Interviewer: The target is a peptidylprolyl isomerase from ray-finned fishes (Actinopteri), perhaps only one domain of it. Enzymes of this family speed the cis-trans flipping of peptide bonds that precede proline. The binder is a nanobody, and both chains are numbered straight along the sequence.
Target: MGDPDIPACSPLLYQLQLLDIREKPDPLDLLISDRIRIGNQKRERGNFFFQREEFVMAAQSYCMALHVLTTQTRAGESTRVAEHEEVQECRVKCLNNLAATQMKLEHVDEALLTCQDVLFLDPLNVKALFRKGKLLSDKGEYQEAMETLKKALRLEPSTKVGLRPTLFEYFKIHLCTLVQKSLKGYNGKECLILFNK
Starting nanobody: QVQLQESGGGLVQAGGSLRLSCAASGSILALYDVGWYRQAPGKQRELLASITLFGDTDYADSVKDRFTISRDNAKNTVYLQINSLKPEDTAVYYCNSRPPFSTRGTLDYWGQGTQVTVSS

Predicted starting complex, target first:
């Protein structure tokens, strides 16, 4: 459902849009509110493809959402702070979903760059910190992975969301796995015992 | 790891045509913006044509009517059709891919290049 298609009287509307283009500098001069609406529609389409495990299509949809949210700023740029914050929130959501999709595609370097973009916009984003830590671990950067995951754990209150207690335990297990790989001779149980002190 | 491989270069007479290919392994070009560049001896590398992941194209004025960039996502390949070649088109031709969005930096991939030589 949600396609922003041209209405049933499309030929006339299309003609008016073409004439408008001749007199205006850029057909992408959208209001901030329109960019947010279209960006959300594209993000939701990306979620649809992601759930179907069509990860290339999901990534393309998230990229289209980001394109709408970042390529034109003149027409809506002087609007209220709340609208700019809403654009930023939408960008963060799209970037997080894109990073998750890139991880499914095993595009590790791209996913790291995307996580860094999230953290530039929202330095305390727990999902991006977690993903960055996992990606760094996958690349063998264990020290930086551990520091990144510890930061994610410090930022996540254990009682705020039902998912958080299990996420906290997952982080602890992953940290112990990194220690075991680095130190050789420790097993996972011994590491968890030490960590739980 | 991402690798870009150009092919389709060679020696051609003035007025002739070639189709250059940029094939990727380790990545999916449908998710990248792709550009074709060339570098003649003693000159700086110049951007000739680009195509976004959405299919939007742009061309340098010097080649606008003679070169055409296109992509075939099923073959994971981007092409540059180069027509009406002139001796001054002699250069090494490179493809480049980059993520379409970056606020903090770039993750550029470059091919090794393919030689195009245009005889008079």
């Amino acid at each position: 459902m949600g396609d922003p298609d041209i209405p049933a009287c499309s030929p006339l509307l299309y003609q008016l849009q073409l004439l408008d283009i001749r007199e205006k500098p850029d057909p992408l001069d959208l209001l901030i509110s329109d960019r947010i609406r279209i960006g959300n529609q594209k993000r939701e389409r990306g979620n649809f493809f992601f759930q179907r495990e069509e990860f290339v299509m999901a990534a393309q949809s998230y990229c289209m959402a980001l394109h709408v949210l970042t390529t034109q700023t003149r027409a809506g740029e002087s609007t209220r702070v709340a609208e700019h914050e809403e654009v930023q929130e939408c960008r963060v959501k799209c970037l997080n979903n894109l990073a998750a999709t890139q991880m499914k595609l095993e595009h590790v370097d791209e996913a790291l760059l995307t996580c860094q973009d999230v953290l530039f916009l929202d330095p305390l984003n727990v999902k991006a910190l977690f993903r960055k830590g996992k990606l760094l671990s996958d690349k063998g950067e264990y020290q930086e992975a551990m520091e990144t995951l510890k930061k994610a754990l410090r930022l996540e209150p254990s009682t705020k969301v039902g998912l958080r207690p299990t996420l906290f335990e997952y982080f602890k297990i992953h940290l112990c796995t990194l220690v075991q790989k680095s130190l050789k001779g420790y097993n996972g149980k011994e590491c968890l015992i030490l960590f739980n002190k | 790891q991402v690798q870009l491989q150009e092919s389709g270069g060679g020696l051609v007479q003035a007025g002739g045509s070639l189709r250059l290919s940029c094939a990727a392994s380790g990545s999916i070009l449908a998710l990248y913006d792709v550009g074709w560049y060339r570098q003649a001896p003693g000159k700086q590398r110049e951007l000739l044509a680009s195509i976004t992941l959405f299919g939007d194209t742009d061309y340098a004025d010097s080649v606008k009517d003679r070169f055409t960039i296109s992509r075939d996502n099923a073959k994971n390949t981007v092409y540059l059709q180069i027509n009406s070649l002139k001796p001054e088109d002699t250069a090494v031709y490179y493809c480049n891919s980059r993520p379409p969005f970056s606020t903090r930096g770039t993750l550029d991939y470059w091919g090794q290049g393919t030689q195009v030589t245009v005889s008079s």
What does the site look like?

Designer: It is mostly helical. One part is largely greasy: Val56, Ala59, Cys63, Met64 and Leu66, with Gln60 and His67 among them. Another carries acid, Asp109 and Glu110, close to Leu113 and Phe120. His107 sits in a loop. In the starting model, the nanobody's CDR1 uses Ile28, Ala30, Leu31 and Tyr32, its CDR2 uses Leu53 and Phe54, and its CDR3 uses Pro100, Phe101, Arg104 and Leu107. No binding has been measured for anything discussed here: structures and outcomes alike are computed predictions.

Interviewer: Start with CDR2. What does L53M do?

Designer: It brings a predicted gain, so this mutant becomes the reference. Leu53 rests against the target's Cys63. Met53 keeps that contact and adds Gln60. A plausible reason is reach, since methionine is longer and more flexible than leucine.

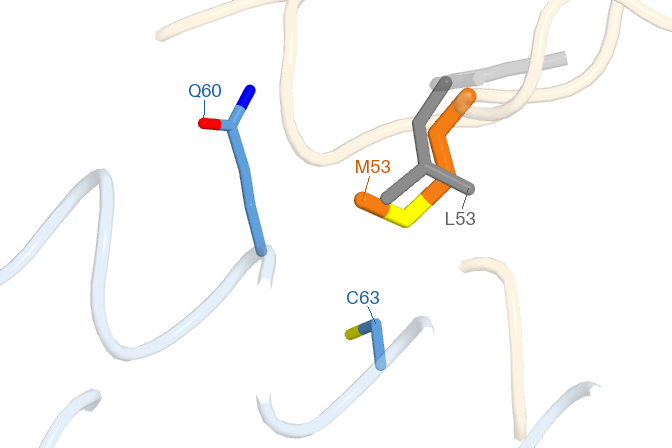
L53M beside the target's Gln60 and Cys63, with the old side chain in gray, the new one in orange and the target in blue. These views use one predicted model apiece and draw its polar contacts as dashes; the discussion ignores those that don't recur across predictions.

Interviewer: And S27R, in CDR1?

Designer: The mutant ranks better than the reference and replaces it. Ser27 has no lasting contact with the target. Arg27 forms a salt bridge with Glu110 and also lies against His107. Opposite charges probably account for much of the predicted benefit. Elsewhere, the backbone of the binder's Arg104 picks up a hydrogen bond to Asp117.

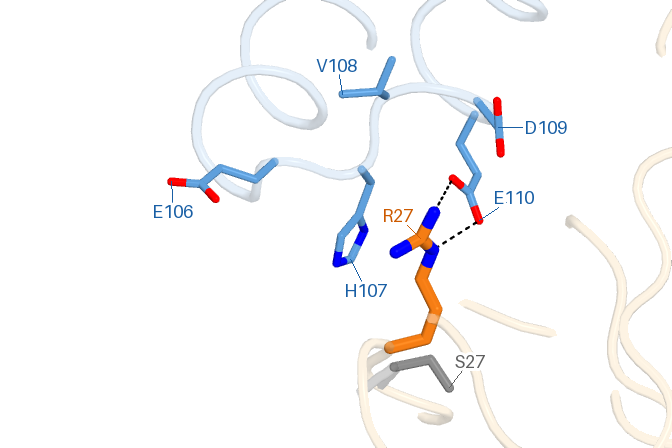
S27R near the target's His107 and Glu110.

Interviewer: Next, two CDR1 mutations together: R27V and L31I.

Designer: The pair is predicted to be badly damaging, and the reference stays. Val27 still touches Glu110, but the salt bridge and the His107 contact are gone. Ile31 gives up Val56 and gains Cys63, while keeping Ala59 and Gln60. In CDR2, Met53 loses Gln60 and Phe54 loses Cys63. Valine has no charge to offer Glu110, which may explain part of the loss, but the pair doesn't show how much each mutation contributes.

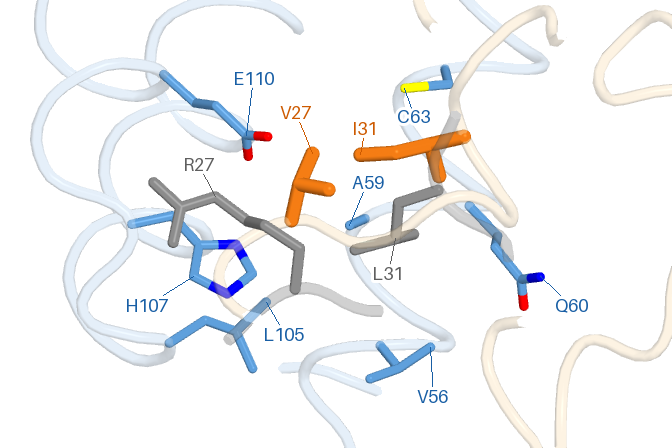
R27V and L31I, with the target's Val56, Ala59, Gln60, Cys63, His107 and Glu110.

Interviewer: What if two phenylalanines become tyrosines, F54Y in CDR2 and F101Y in CDR3?

Designer: The modelled interface deteriorates, though not drastically, and the reference is kept. Tyr54 holds on to Met64 and His67 but loses Cys63. Tyr101 keeps all the contacts of Phe101: Cys63, Leu66 and Leu98. The disturbance spreads, as Arg27 no longer lies against His107 or Glu110, and the binder's Tyr109 drops its hydrogen bond to Glu110. The added hydroxyls may sit poorly in greasy surroundings, but this mutant can't say which one matters.

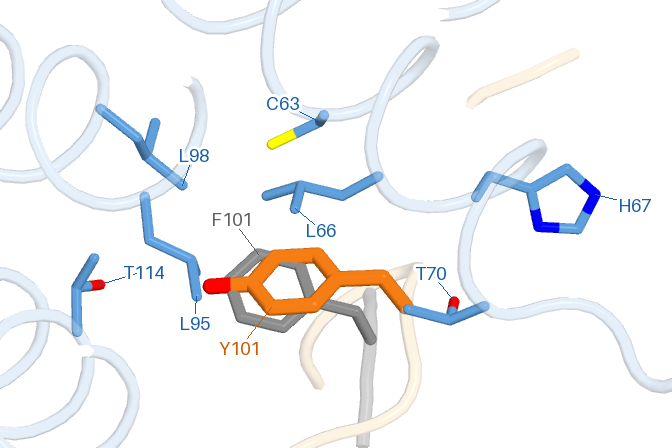
F101Y among the target's Cys63, Leu66 and Leu98.

Interviewer: How about F101H alone?

Designer: It is predicted to be tolerated, ranking about level with the reference, which stays in place. Phe101 touches Cys63, Leu66 and Leu98, whereas His101 keeps only Leu66. Histidine is still a flat ring, though smaller and more polar. The contacts alone don't explain why so little is lost.

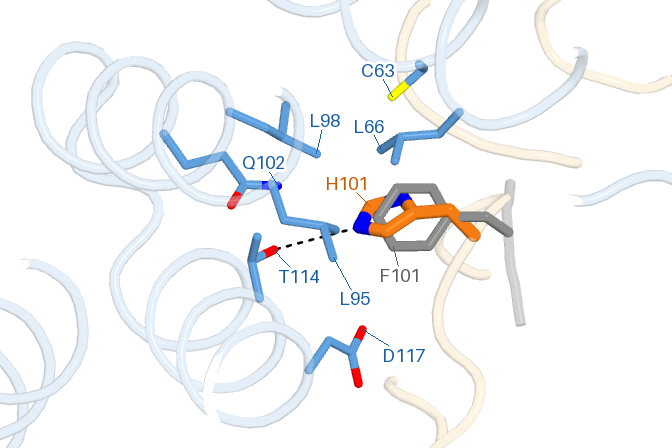
F101H with the target's Cys63, Leu66 and Leu98.

Interviewer: Then F54H in CDR2 together with R104K in CDR3?

Designer: This mutant ranks far worse, and the reference is unchanged. In the reference, Phe54 covers Cys63, Met64 and His67, while Arg104 lies against Phe120 and bonds to Asp117 through its backbone. For the mutant, the model finds no placement it can trust, so new contacts can't be read. Histidine's polarity may suit the greasy patch poorly, but R104K could be equally to blame.

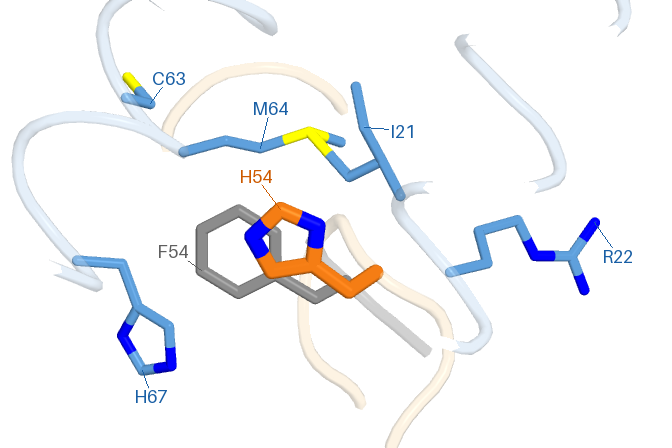
F54H laid onto the earlier design's pose, near the target's Cys63, Met64 and His67.

Interviewer: Now A30R in CDR1, with M53L returning CDR2 to its starting residue.

Designer: A large predicted loss, so the reference holds. Ala30 makes only slight contact with Gln60, and Met53 touches Gln60 and Cys63. The mutant gets no reliable placement, which leaves nothing to compare. Arginine is far bulkier than alanine and may not fit there. Still, the two mutations arrive together, and the contacts can't divide the blame.

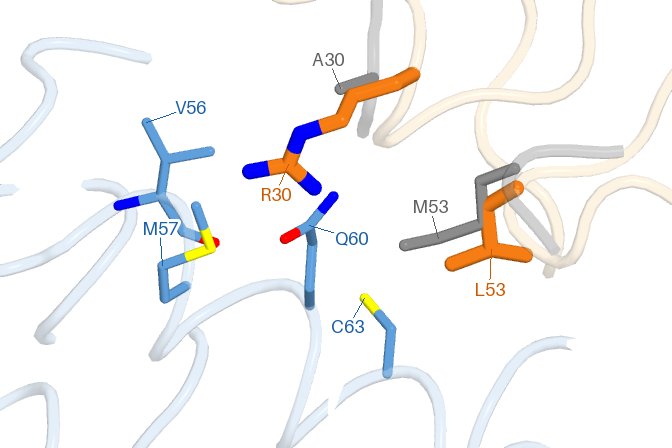
A30R and M53L laid onto the earlier design's pose, near the target's Val56, Gln60 and Cys63.

Interviewer: What does F54S do on its own?

Designer: It is expected to hurt badly, and the reference stays. Phe54 lies across Cys63, Met64 and His67; Ser54 has only a faint touch on Met64. Met53 gains a contact with Met64, but Arg27 loses His107 and Tyr109 loses its hydrogen bond to Glu110. The likely reason is size and polarity: serine is too small and too polar to replace a greasy ring.

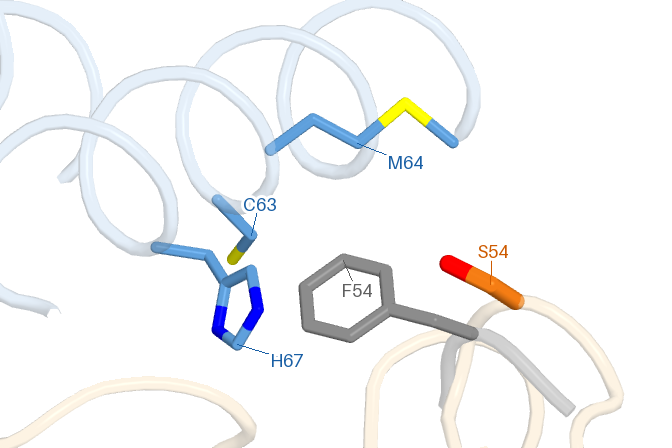
F54S beside the target's Cys63, Met64 and His67.

Interviewer: And A30F, the only change this time?

Designer: The prediction is strongly damaging, leaving the reference as it was. Ala30 sits lightly by Gln60. With Phe30, the model can't settle on a dependable pose, so the contacts give no direct explanation. Crowding is a reasonable suspicion, since a large ring replaces a single methyl group.

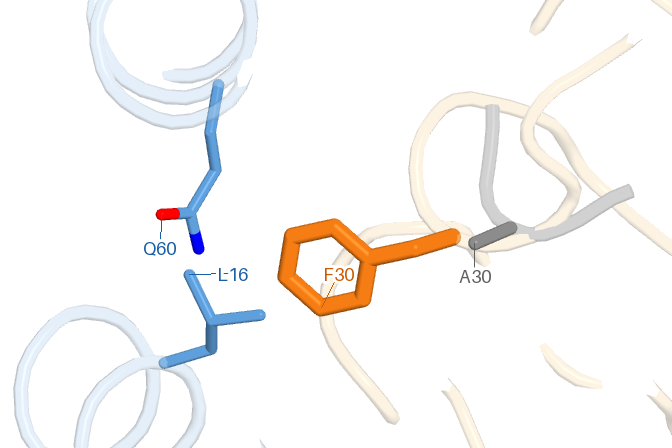
A30F near the target's Leu16 and Gln60.

Interviewer: Try F54Y without any partner.

Designer: It comes out about even with the reference, which is retained. Tyr54 keeps Cys63, Met64 and His67, and its side chain adds a hydrogen bond to the backbone of Cys63. Against that, the backbone bond from Arg104 to Asp117 disappears. Tyrosine keeps the aromatic ring, which probably explains the tolerance. It also suggests that the drop seen with the two tyrosines needs F101Y, alone or in combination.

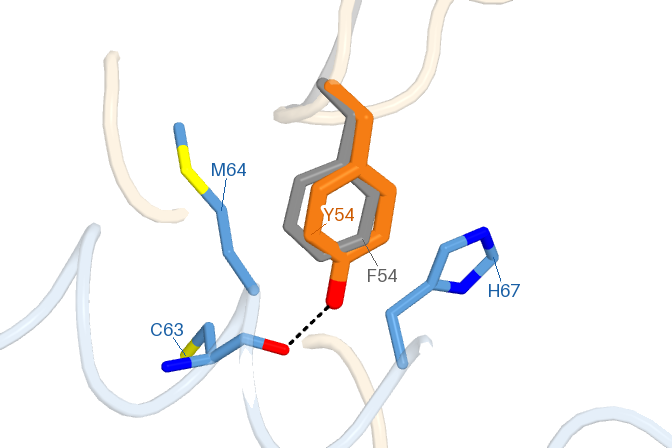
F54Y in its new pose, with the old binder laid over it, near the target's Cys63, Met64 and His67.

Interviewer: Move to the end of CDR3. What about Y109N?

Designer: The modelled interface deteriorates sharply, and the reference remains. Tyr109 has a hydrogen bond to Glu110, while Asn109 makes no lasting contact with the target. Arg27 also stops lying against His107 and Glu110, and Arg104 loses its backbone bond to Asp117. Asparagine is polar too, but it is smaller and lacks the ring, so it may simply fall short.

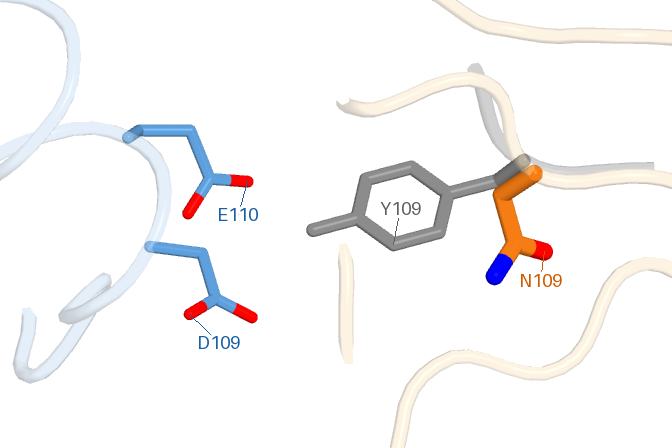
Y109N near the target's Asp109 and Glu110.

Interviewer: Back in CDR1, how does R27T fare?

Designer: There is no clear predicted change, so the reference is kept. Arg27's salt bridge with Glu110 and its contact with His107 go, but Thr27 makes a hydrogen bond to Glu110. The whole pose shifts. Val2 now touches Glu110, Ile28 reaches Leu105 and Met53 finds Met64, while Met53 loses Gln60, Phe54 loses Cys63 and Arg104 loses its bond to Asp117. The new hydrogen bond may partly make up for the lost charge pairing, though the shift blurs the comparison.

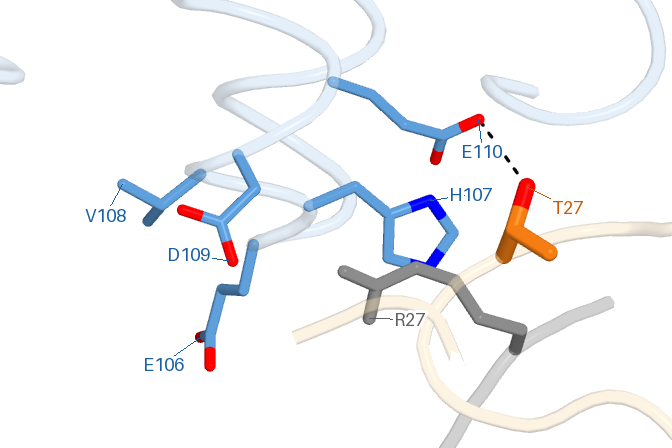
R27T with the target's His107 and Glu110.

Interviewer: Two CDR3 mutations next: S102L and R104M.

Designer: Together they are predicted to be advantageous, and the mutant becomes the new reference. Ser102 makes only slight contact with Asp117, whereas Leu102 lies against Leu113. Met104 keeps the backbone bond to Asp117 and the contact with Phe120 that Arg104 had, and now also touches Asp117. Pro99 gains Glu110. Greasy side chains suit Leu113 and Phe120, which may be why the pair helps, but the credit is shared.

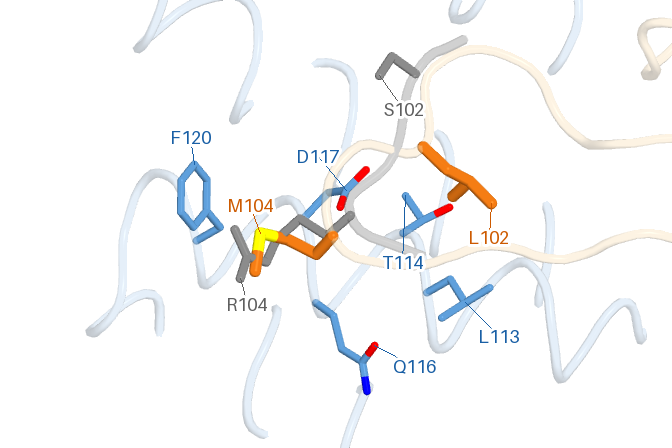
S102L and R104M around the target's Leu113, Asp117 and Phe120.

Interviewer: On that background, F54I in CDR2 with P100L in CDR3?

Designer: The mutant ranks far worse, and the reference stands. Phe54 covers Cys63, Met64 and His67; Ile54 holds no lasting contact. Pro100 only grazes Cys63, and Leu100 has no steady contact either. Pro99 loses Glu110. Isoleucine is greasy but has no ring, which may count against it, though P100L may also contribute.

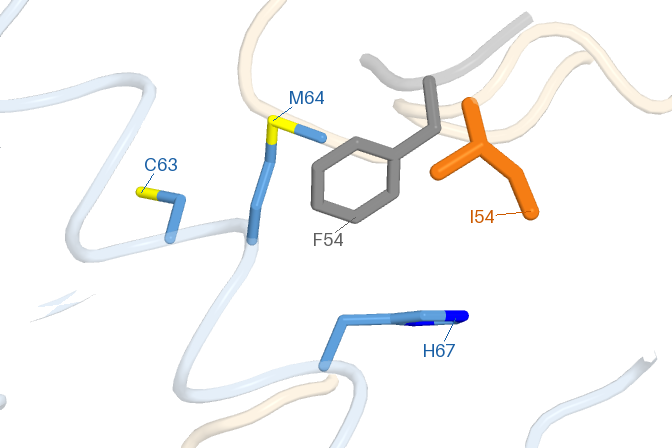
F54I near the target's Cys63, Met64 and His67.

Interviewer: Does R27K behave like arginine?

Designer: Not in this model: it is a predicted loss of moderate size, and the reference is kept. Lys27 still touches His107, but both the salt bridge and the contact with Glu110 are missing. Met104 gains Gln116. Lysine has the same positive charge, so charge without engagement of Glu110 appears not to be enough.

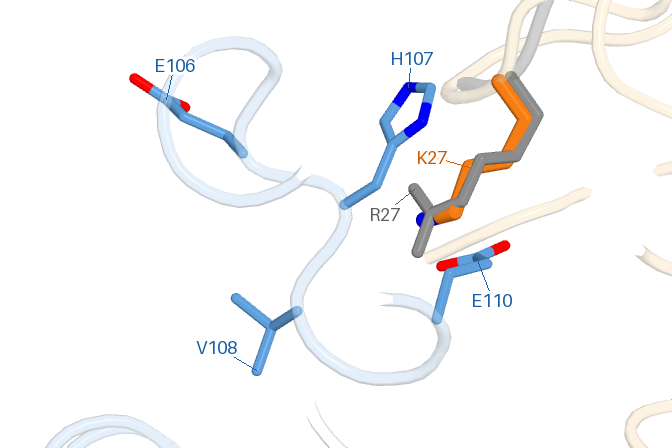
R27K with the target's His107 and Glu110.

Interviewer: And Y109S in CDR3?

Designer: It is expected to hurt severely, so the reference is unchanged. Tyr109 both lies against Glu110 and hydrogen-bonds to it; Ser109 does neither. Serine has a hydroxyl but is much smaller, so losing tyrosine's reach and ring probably matters.

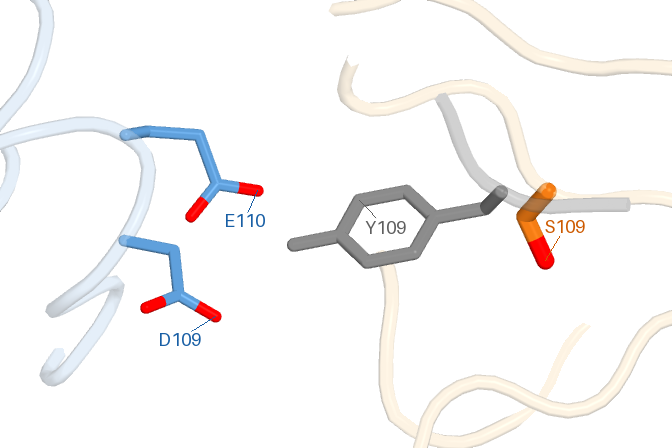
Y109S near the target's Asp109 and Glu110.

Interviewer: Which design leads overall, then?

Designer: The reference carrying L53M, S27R, S102L and R104M. It ranks far better than the starting nanobody, and its modelled interface is a confident one.
Best design: QVQLQESGGGLVQAGGSLRLSCAASGRILALYDVGWYRQAPGKQRELLASITMFGDTDYADSVKDRFTISRDNAKNTVYLQINSLKPEDTAVYYCNSRPPFLTMGTLDYWGQGTQVTVSS

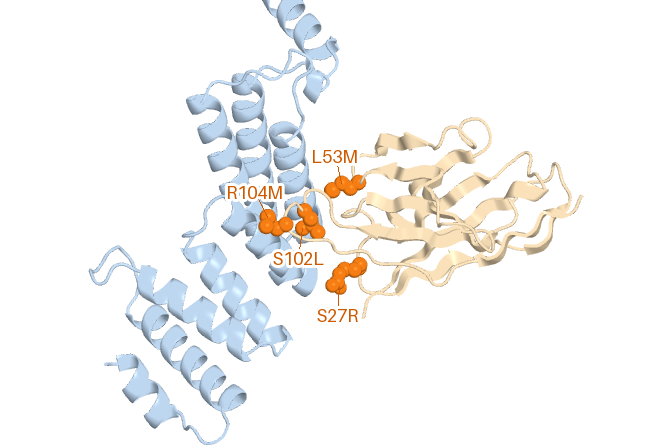
The whole complex, with the target in pale blue, the binder in pale orange and the side chains that differ from the start as orange spheres.

Interviewer: So what does this target want from a binder?

Designer: The predictions favor four things.

At position 54, they favor an aromatic ring over Cys63, Met64 and His67. Phenylalanine and tyrosine rank alike, while serine fails badly. Histidine and isoleucine also do poorly, but only alongside other mutations. Next door, methionine at 53 is preferred to leucine.

Around Glu110, they favor side chains that truly engage the acid. At 27, arginine improves on serine and threonine holds level, but lysine falls behind, and valine does so in a pair. Tyr109 looks hard to replace, as asparagine and serine both cost a great deal. Tyr32 also hydrogen-bonds to Glu110, but it is never varied.

Near Leu113 and Phe120, they favor greasy side chains, leucine at 102 and methionine at 104, though these are tested only as a pair. In the leading model, Thr103 adds hydrogen bonds to Asp117.

At position 30, they favor staying small. Phenylalanine is predicted to be very damaging, and arginine is too, when paired with M53L. Position 101 is more forgiving: histidine is tolerated in place of phenylalanine, while tyrosine is tested only in a pair that ranks worse.